# Fitting a minibinder to a 3-oxoacyl-ACP reductase

A protein surface that mixes grease with exposed backbone poses an awkward problem. Phenylalanines and methionines are best covered by nonpolar side chains, but the peptide groups between them give up their hydrogen bonds to water when buried and need new partners. This site on a 3-oxoacyl-[acyl-carrier protein] reductase from the Terrabacteria group had both kinds of chemistry, with charged residues nearby.

The target sequence: MALADPHNQFDVNVKGVFFTVQKLQGLLNDGASVVLNASAVHEKGSPMGSVYFATKAAVRSFARSLAAELAPRKVRVNVMSPGFVFTDFQAKMGLPPEALDAFAASIRQASPLGREGKPHEIAHAVVFLASDEASFVTGEDLVVDGGYMHV

The starting binder, a helical protein of 90 residues: MKKEDLVFLFEIIFIAQEIDIAKEDKELVKKLMVKFYDTLRKFAEKRGLDTSFIDESKGKVENDEDDDIEKYMDFMIDAYKELMKKIENQ

The two are predicted to dock like this:
Amino acid sequence: MALADPHNQFDVNVKGVFFTVQKLQGLLNDGASVVLNASAVHEKGSPMGSVYFATKAAVRSFARSLAAELAPRKVRVNVMSPGFVFTDFQAKMGLPPEALDAFAASIRQASPLGREGKPHEIAHAVVFLASDEASFVTGEDLVVDGGYMHV
Amino acid sequence: MKKEDLVFLFEIIFIAQEIDIAKEDKELVKKLMVKFYDTLRKFAEKRGLDTSFIDESKGKVENDEDDDIEKYMDFMIDAYKELMKKIENQ
Repeated sequence: MALADPHNQFDVNVKGVFFTVQKLQGLLNDGASVVLNASAVHEKGSPMGSVYFATKAAVRSFARSLAAELAPRKVRVNVMSPGFVFTDFQAKMGLPPEALDAFAASIRQASPLGREGKPHEIAHAVVFLASDEASFVTGEDLVVDGGYMHV
Repeated sequence: MKKEDLVFLFEIIFIAQEIDIAKEDKELVKKLMVKFYDTLRKFAEKRGLDTSFIDESKGKVENDEDDDIEKYMDFMIDAYKELMKKIENQ
């Protein structure tokens, strides 16, 4: 298959993949779109894992710097910050039902849309950022969390 | 269930989500797995439990050159389940 459209090169790799910004610079084609994954939970000041969330803030800062650095090559760099989505890994762990009920209740109470997200809702946001439909979007952080972080 | 137990379980729920999202990035996944084990270890210490089984499992993930993320997840699930069994037996 001929690769006639260089800014879509990462569409195949955008399914929730988080990239270390420095490792990607030498591999990027002109016109590429880089989508970095950062959890939205970090900015609300959760008592549940402050060290983990500090790393995500650093990634957002690096993404803005990289967007500025790579703009002459027509490379866009954005962050996608997902809210909570139930996953297969959590199901395999066999968490206590009381804890799952308490967690779901906390999400409904704190989230304006009153629920956790679905995997396809996250995937649609990533596809948008990776596509030409987001051609004027760079250096941004798209929060996809039902309003949990900011409302 | 005690508030401290719920806080621990919520932390585990969030870390597990981040690992699933990041699993195409092996380097990031290993960093998140380290945070998963550190969370288990802190909770075991608060409960007065031996942490050697957690440290052994963590070592397998840190020293493994295999790219098999499913194997890493199995090690983590086994360590979590062993911890929960030890807590149940208190």

All structures and outcomes here were computed, and none was measured at the bench. Each mutant was built from the best design so far, called the template, and compared with it. At the start, the binder's first helix ran along the site, while its fourth helped cover target F89 and M93.

## I21→F

Binder I21, on the first helix, rested against target N37. Carrying I21→F, the binder was predicted to bind better than the template. The new ring lay against target P82 instead. Proline offers a nonpolar face that suits an aromatic ring, which may explain the gain. This mutant became the template.

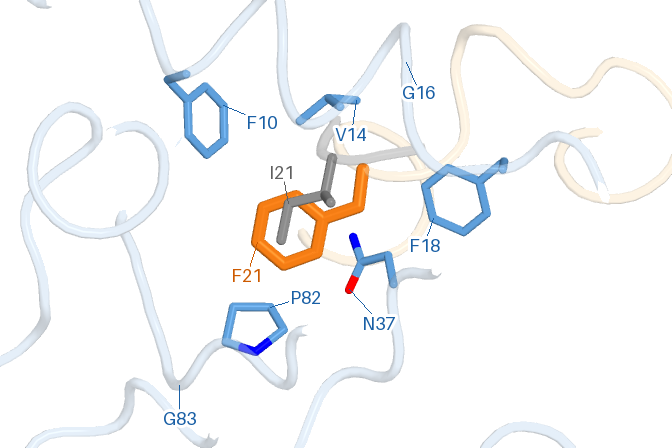
I21→F near target N37 and P82, with the old side chain in gray, the new one in orange and target residues in blue. Dashes in these pictures mark polar contacts in a single prediction; the text follows the consensus of the predictions, so the two can differ.

## Y80→F

Binder Y80, on the fourth helix, leaned on target M93 and L95. Upon Y80→F, the modelled complex formed about as readily as before. Phenylalanine touched the same residues, suggesting that the ring did the work and the hydroxyl added little. The template was kept.

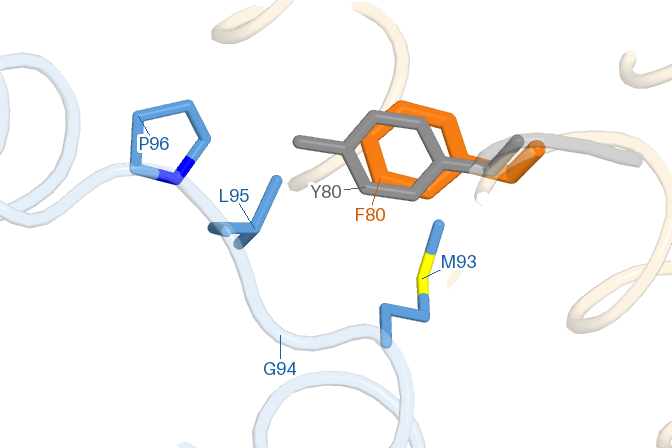
Y80→F beside target M93 and L95.

## F14→M, D20→E and Y72→E

Binder F14 sat among target V41, H42, F84 and F103. Binder D20 hydrogen-bonded to target T87 and the backbone of F89, while Y72 had no lasting contact. Against the target, the triple mutant was predicted to perform on a par with the template.

Methionine found target F53 and F84. E20 touched T87 without the old hydrogen bonds, and E72 stayed off the interface. The changes may each have been mild or may have offset one another. None was carried forward.

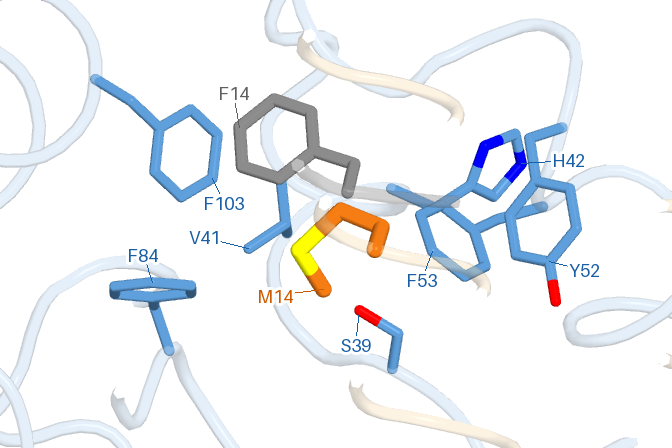
F14→M among target V41, H42, F53, F84 and F103.

## K35→R

Binder K35, on the second helix, lay against target Y52. With K35→R, the binder was essentially unchanged in predicted binding. Arginine only grazed target M48, so the larger charged group apparently found no useful partner. Lysine stayed.

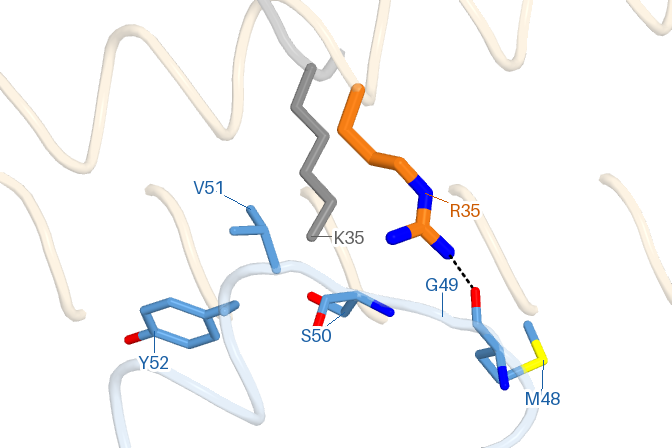
K35→R near target M48 and Y52.

## F10→N, I13→K and L28→Y

Binder F10 covered target A102 and F103. Binder I13 touched F84, L95 and F103 and made a backbone hydrogen bond to Q90, while L28 had no persistent contact. Upon these changes, the complex was predicted to form far more readily.

K13 kept the Q90 bond, lay along L95 and F103, and formed a salt bridge with target E116. Lysine plausibly suited this spot because its hydrocarbon stem could cover nonpolar surface while its tip reached an acid. Binder Y28 met target V12 and hydrogen-bonded to N13, and the smaller N10 still touched F103. The credit could not be divided, and all three changes entered the template.

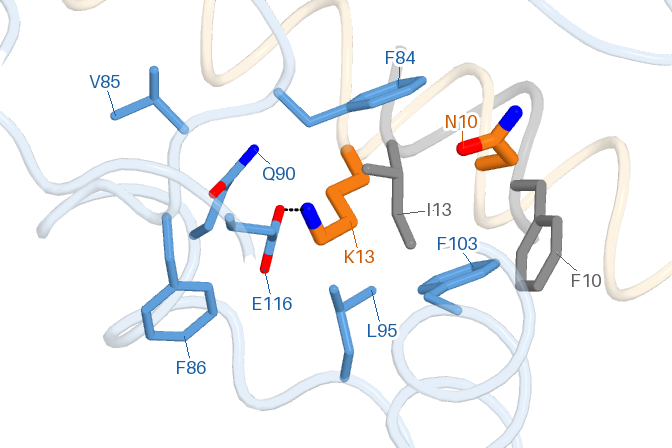
I13→K and F10→N near target Q90, L95, F103 and E116.

## Y28→V, F36→W and K81→L

Binder Y28 touched target V12 and N13. Binder F36 and K81 both contacted target M93, and K81 also hydrogen-bonded to the backbone of K92. This mutant performed far worse than the template in the prediction.

No reliable pose emerged, so there were no new contacts to read. Tryptophan may have crowded M93, and leucine could not supply lysine's side-chain hydrogen bond, but valine's shorter reach could also have mattered. The changes were dropped.

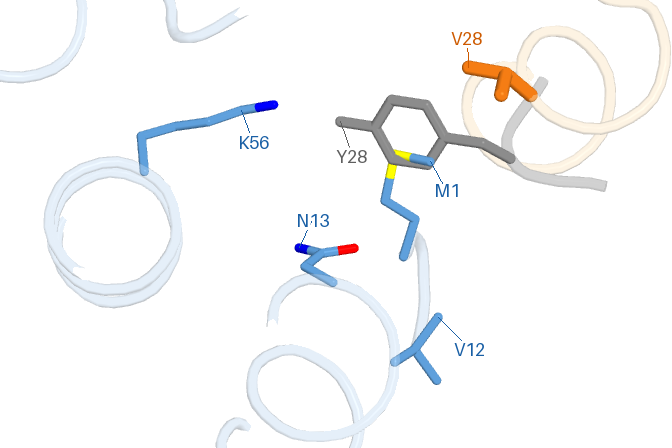
Y28→V with target V12 and N13.

## F21→M

In the current template, binder F21 nestled against target P82, V85 and I122. Carrying F21→M, the binder was predicted to bind about as well. Methionine retained P82 and I122. Taken with the earlier isoleucine, this suggested that nonpolar reach mattered more than aromaticity. F21 remained.

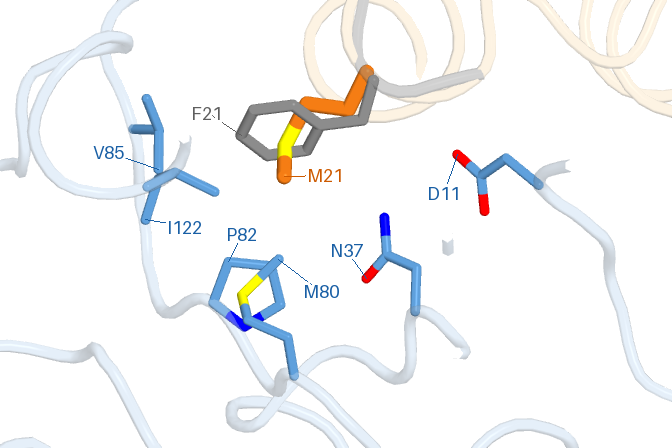
F21→M beside target P82, V85 and I122.

## D20→L

Binder D20 hydrogen-bonded to target T87 and the F89 backbone. Upon D20→L alone, the modelled complex formed far less readily, and the binder could not be placed with confidence. Leucine resembles aspartate in shape but has neither its charge nor its oxygens, so it probably left this polar loop without a partner. The template kept its acid.

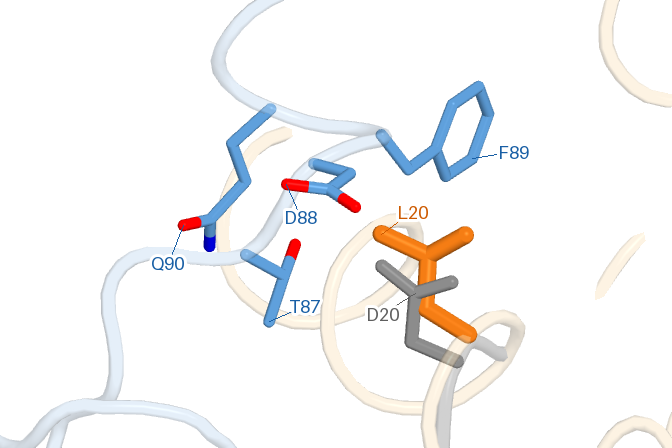
D20→L laid onto the template's pose, next to target T87, D88 and F89.

## K13→Q, A16→V and D20→Q

Binder K13 paired with target E116, A16 sat against F89, and D20 bonded to the loop around T87. Against the target, this form was predicted to perform far worse than the template.

Q13 kept the backbone bond to Q90 but lost the salt bridge. Q20 touched F89 without hydrogen bonding. V16 reached both F89 and M93, yet binder I19 and F36 lost their respective contacts with those residues. Either the lost polar interactions or the extra bulk could have been responsible, and the mutant was set aside.

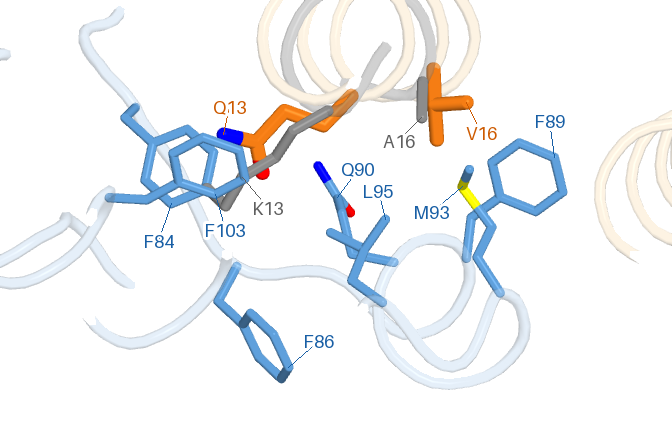
K13→Q and A16→V near target F84, F89, Q90 and M93.

## K13→E, A16→S and Q17→E

Besides K13 at target E116 and A16 at F89, this mutant altered binder Q17, which hydrogen-bonded to the backbone of target G83 and V85. Carrying all three changes, the binder was severely impaired in predicted binding, with no dependable pose.

Glutamate at 13 would be expected to repel E116, serine would bring a hydroxyl to a greasy contact, and glutamate at 17 would put charge against the backbone. Any of these might have contributed. The template stood.

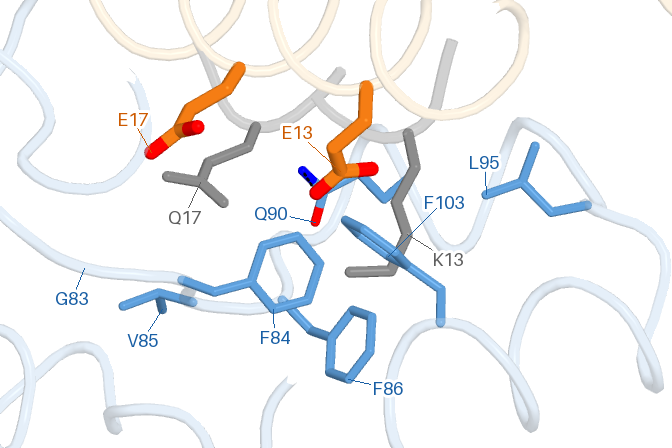
K13→E and Q17→E near target G83, V85, Q90 and F103.

## Q17→E

Along with its backbone bonds, binder Q17 lay against target F84, V85 and T87. Upon Q17→E by itself, the complex was predicted to form far less readily.

Glutamate kept the bond to V85 but lost the one to G83, and binder E18 lost its salt bridge to target K56. An amide can both donate and accept hydrogen bonds, whereas a carboxylate only accepts and is costly to bury. That difference probably explained the loss, which could also account for much of the previous result. Q17 was retained.

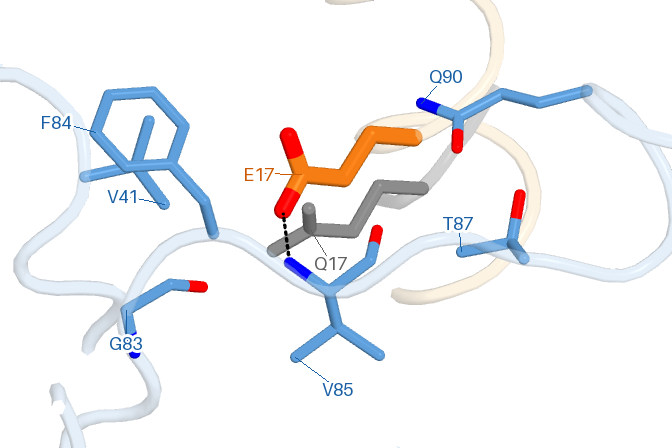
Q17→E beside target G83, F84, V85 and T87.

## L6→F, F14→M and A16→Y

Binder L6 touched target A99 and A102, F14 touched V41 and Y52, and A16 faced F89. This form performed far worse than the template in the calculation and gave no trustworthy pose.

F14→M had been tolerated in an earlier combination, so suspicion fell more on the new rings, particularly a tyrosine in the space of an alanine. Crowding was only an inference, since neither was tried alone. Nothing was carried forward.

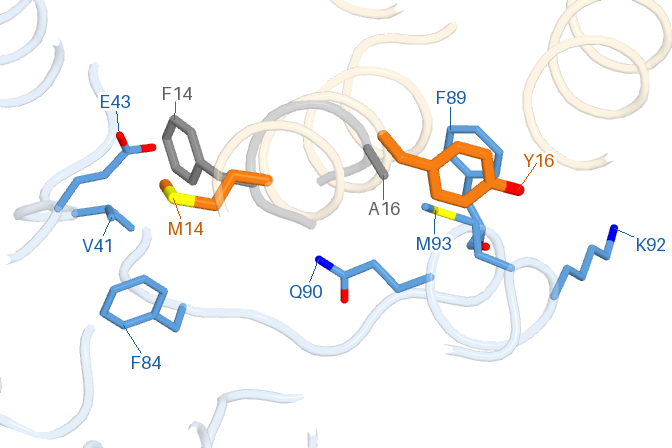
F14→M and A16→Y laid onto the template's pose, near target V41, F84, F89 and M93.

## D20→E, M76→L and Y80→F

Binder D20 held target T87 and the F89 backbone, M76 rested on F89, and Y80 on M93. Carrying these changes, the binder was improved in predicted binding.

This time E20 kept the bond to the F89 backbone, though not the one to T87. L76 still covered F89, and F80 reached L95 as well as M93. Elsewhere, binder K13 gained target F86, and Y28 traded V12 and its N13 bond for F18. A subtly better overall fit was plausible, but the contacts singled out no change, and D20→E and Y80→F had each appeared in neutral mutants. All three joined the template.

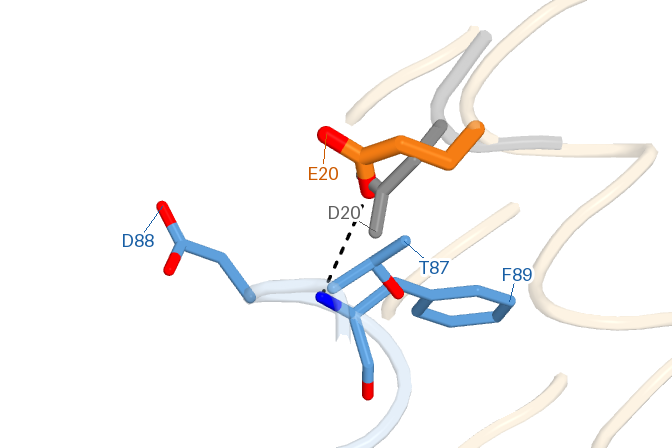
D20→E beside target T87, D88 and F89.

## I15→V, E24→Y and Y28→Q

Binder I15 only brushed target M48, E24 had no regular partner, and Y28 lay on target G16, V17 and F18. Upon these changes, the modelled complex formed about as readily as the template's.

The binder shifted position. V15 made no lasting contact, Y24 reached the target's M1, and Q28 skimmed V12 and G16. Binder D25 gained a hydrogen bond to target T20, while E20 lost its bond to F89. Gains and losses may have balanced, and the template was kept.

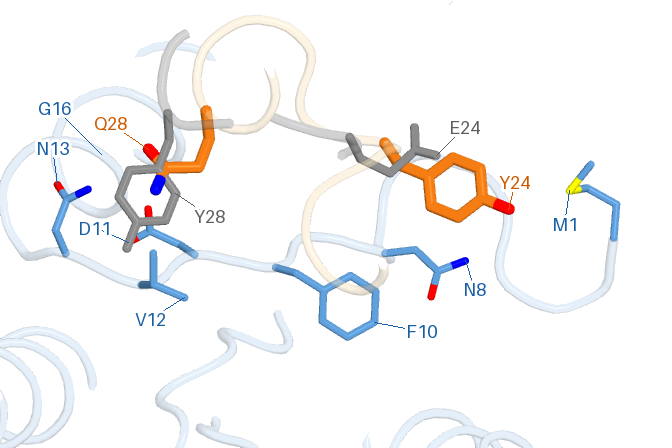
Y28→Q and E24→Y near target M1, V12 and G16.

## E18→L

Binder E18 hydrogen-bonded to target Y52 and formed a salt bridge with K56. Against the target, the E18→L form was predicted to perform on a par with the template. Leucine gave up both interactions and touched target S39. Perhaps the polar contacts had barely repaid the cost of stripping water from glutamate. E18 stayed.

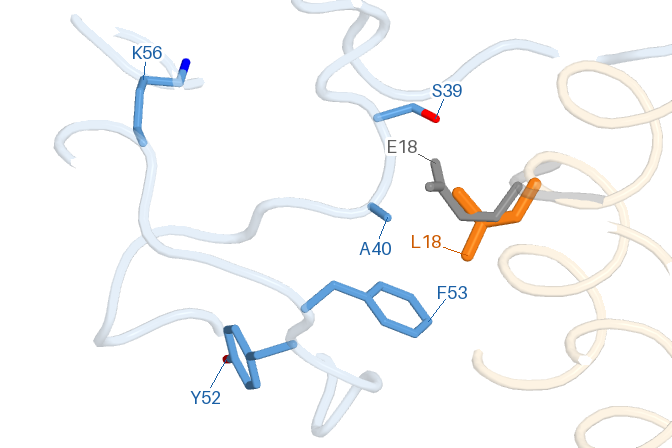
E18→L near target S39, Y52 and K56.

## What this target wants from a binder

The best design carried F10→N, I13→K, D20→E, I21→F, L28→Y, M76→L and Y80→F. It had a confidently modelled interface and was predicted to bind far better than the starting design.

Its sequence: MKKEDLVFLNEIKFIAQEIEFAKEDKEYVKKLMVKFYDTLRKFAEKRGLDTSFIDESKGKVENDEDDDIEKYMDFLIDAFKELMKKIENQ

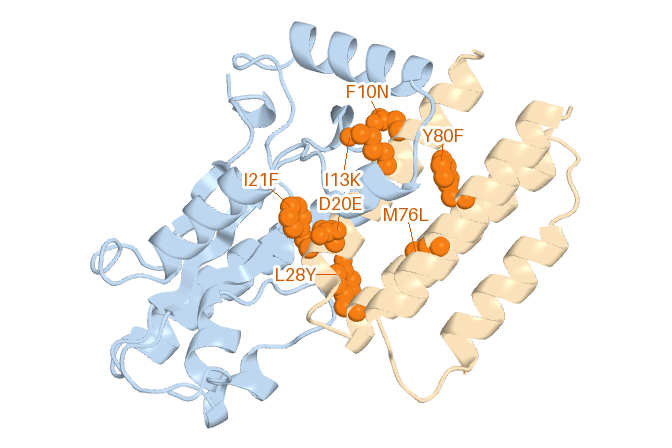
The final complex, with the target in pale blue, the binder in pale orange and side chains that differ from the start as orange spheres.

The predictions favored a first helix with well-placed polar groups. The firmest evidence was for glutamine at binder position 17, facing the backbone of target G83 and V85, and an acid at 20, beside T87 and F89. Lysine at 13, reaching target E116, and a small alanine at 16 also looked favorable, though both were tested only in combinations.

Around that core, the models favored a long nonpolar side chain at binder position 21 for target P82 and I122, and kept hydrophobic cover from 36, 76, 77 and 80 over F89, M93 and L95. Binder positions 18 and 35 appeared more forgiving. The predictions argued most clearly against an acid at 17 or leucine at 20, and more tentatively against reversing the charge at 13 or adding bulk at 16.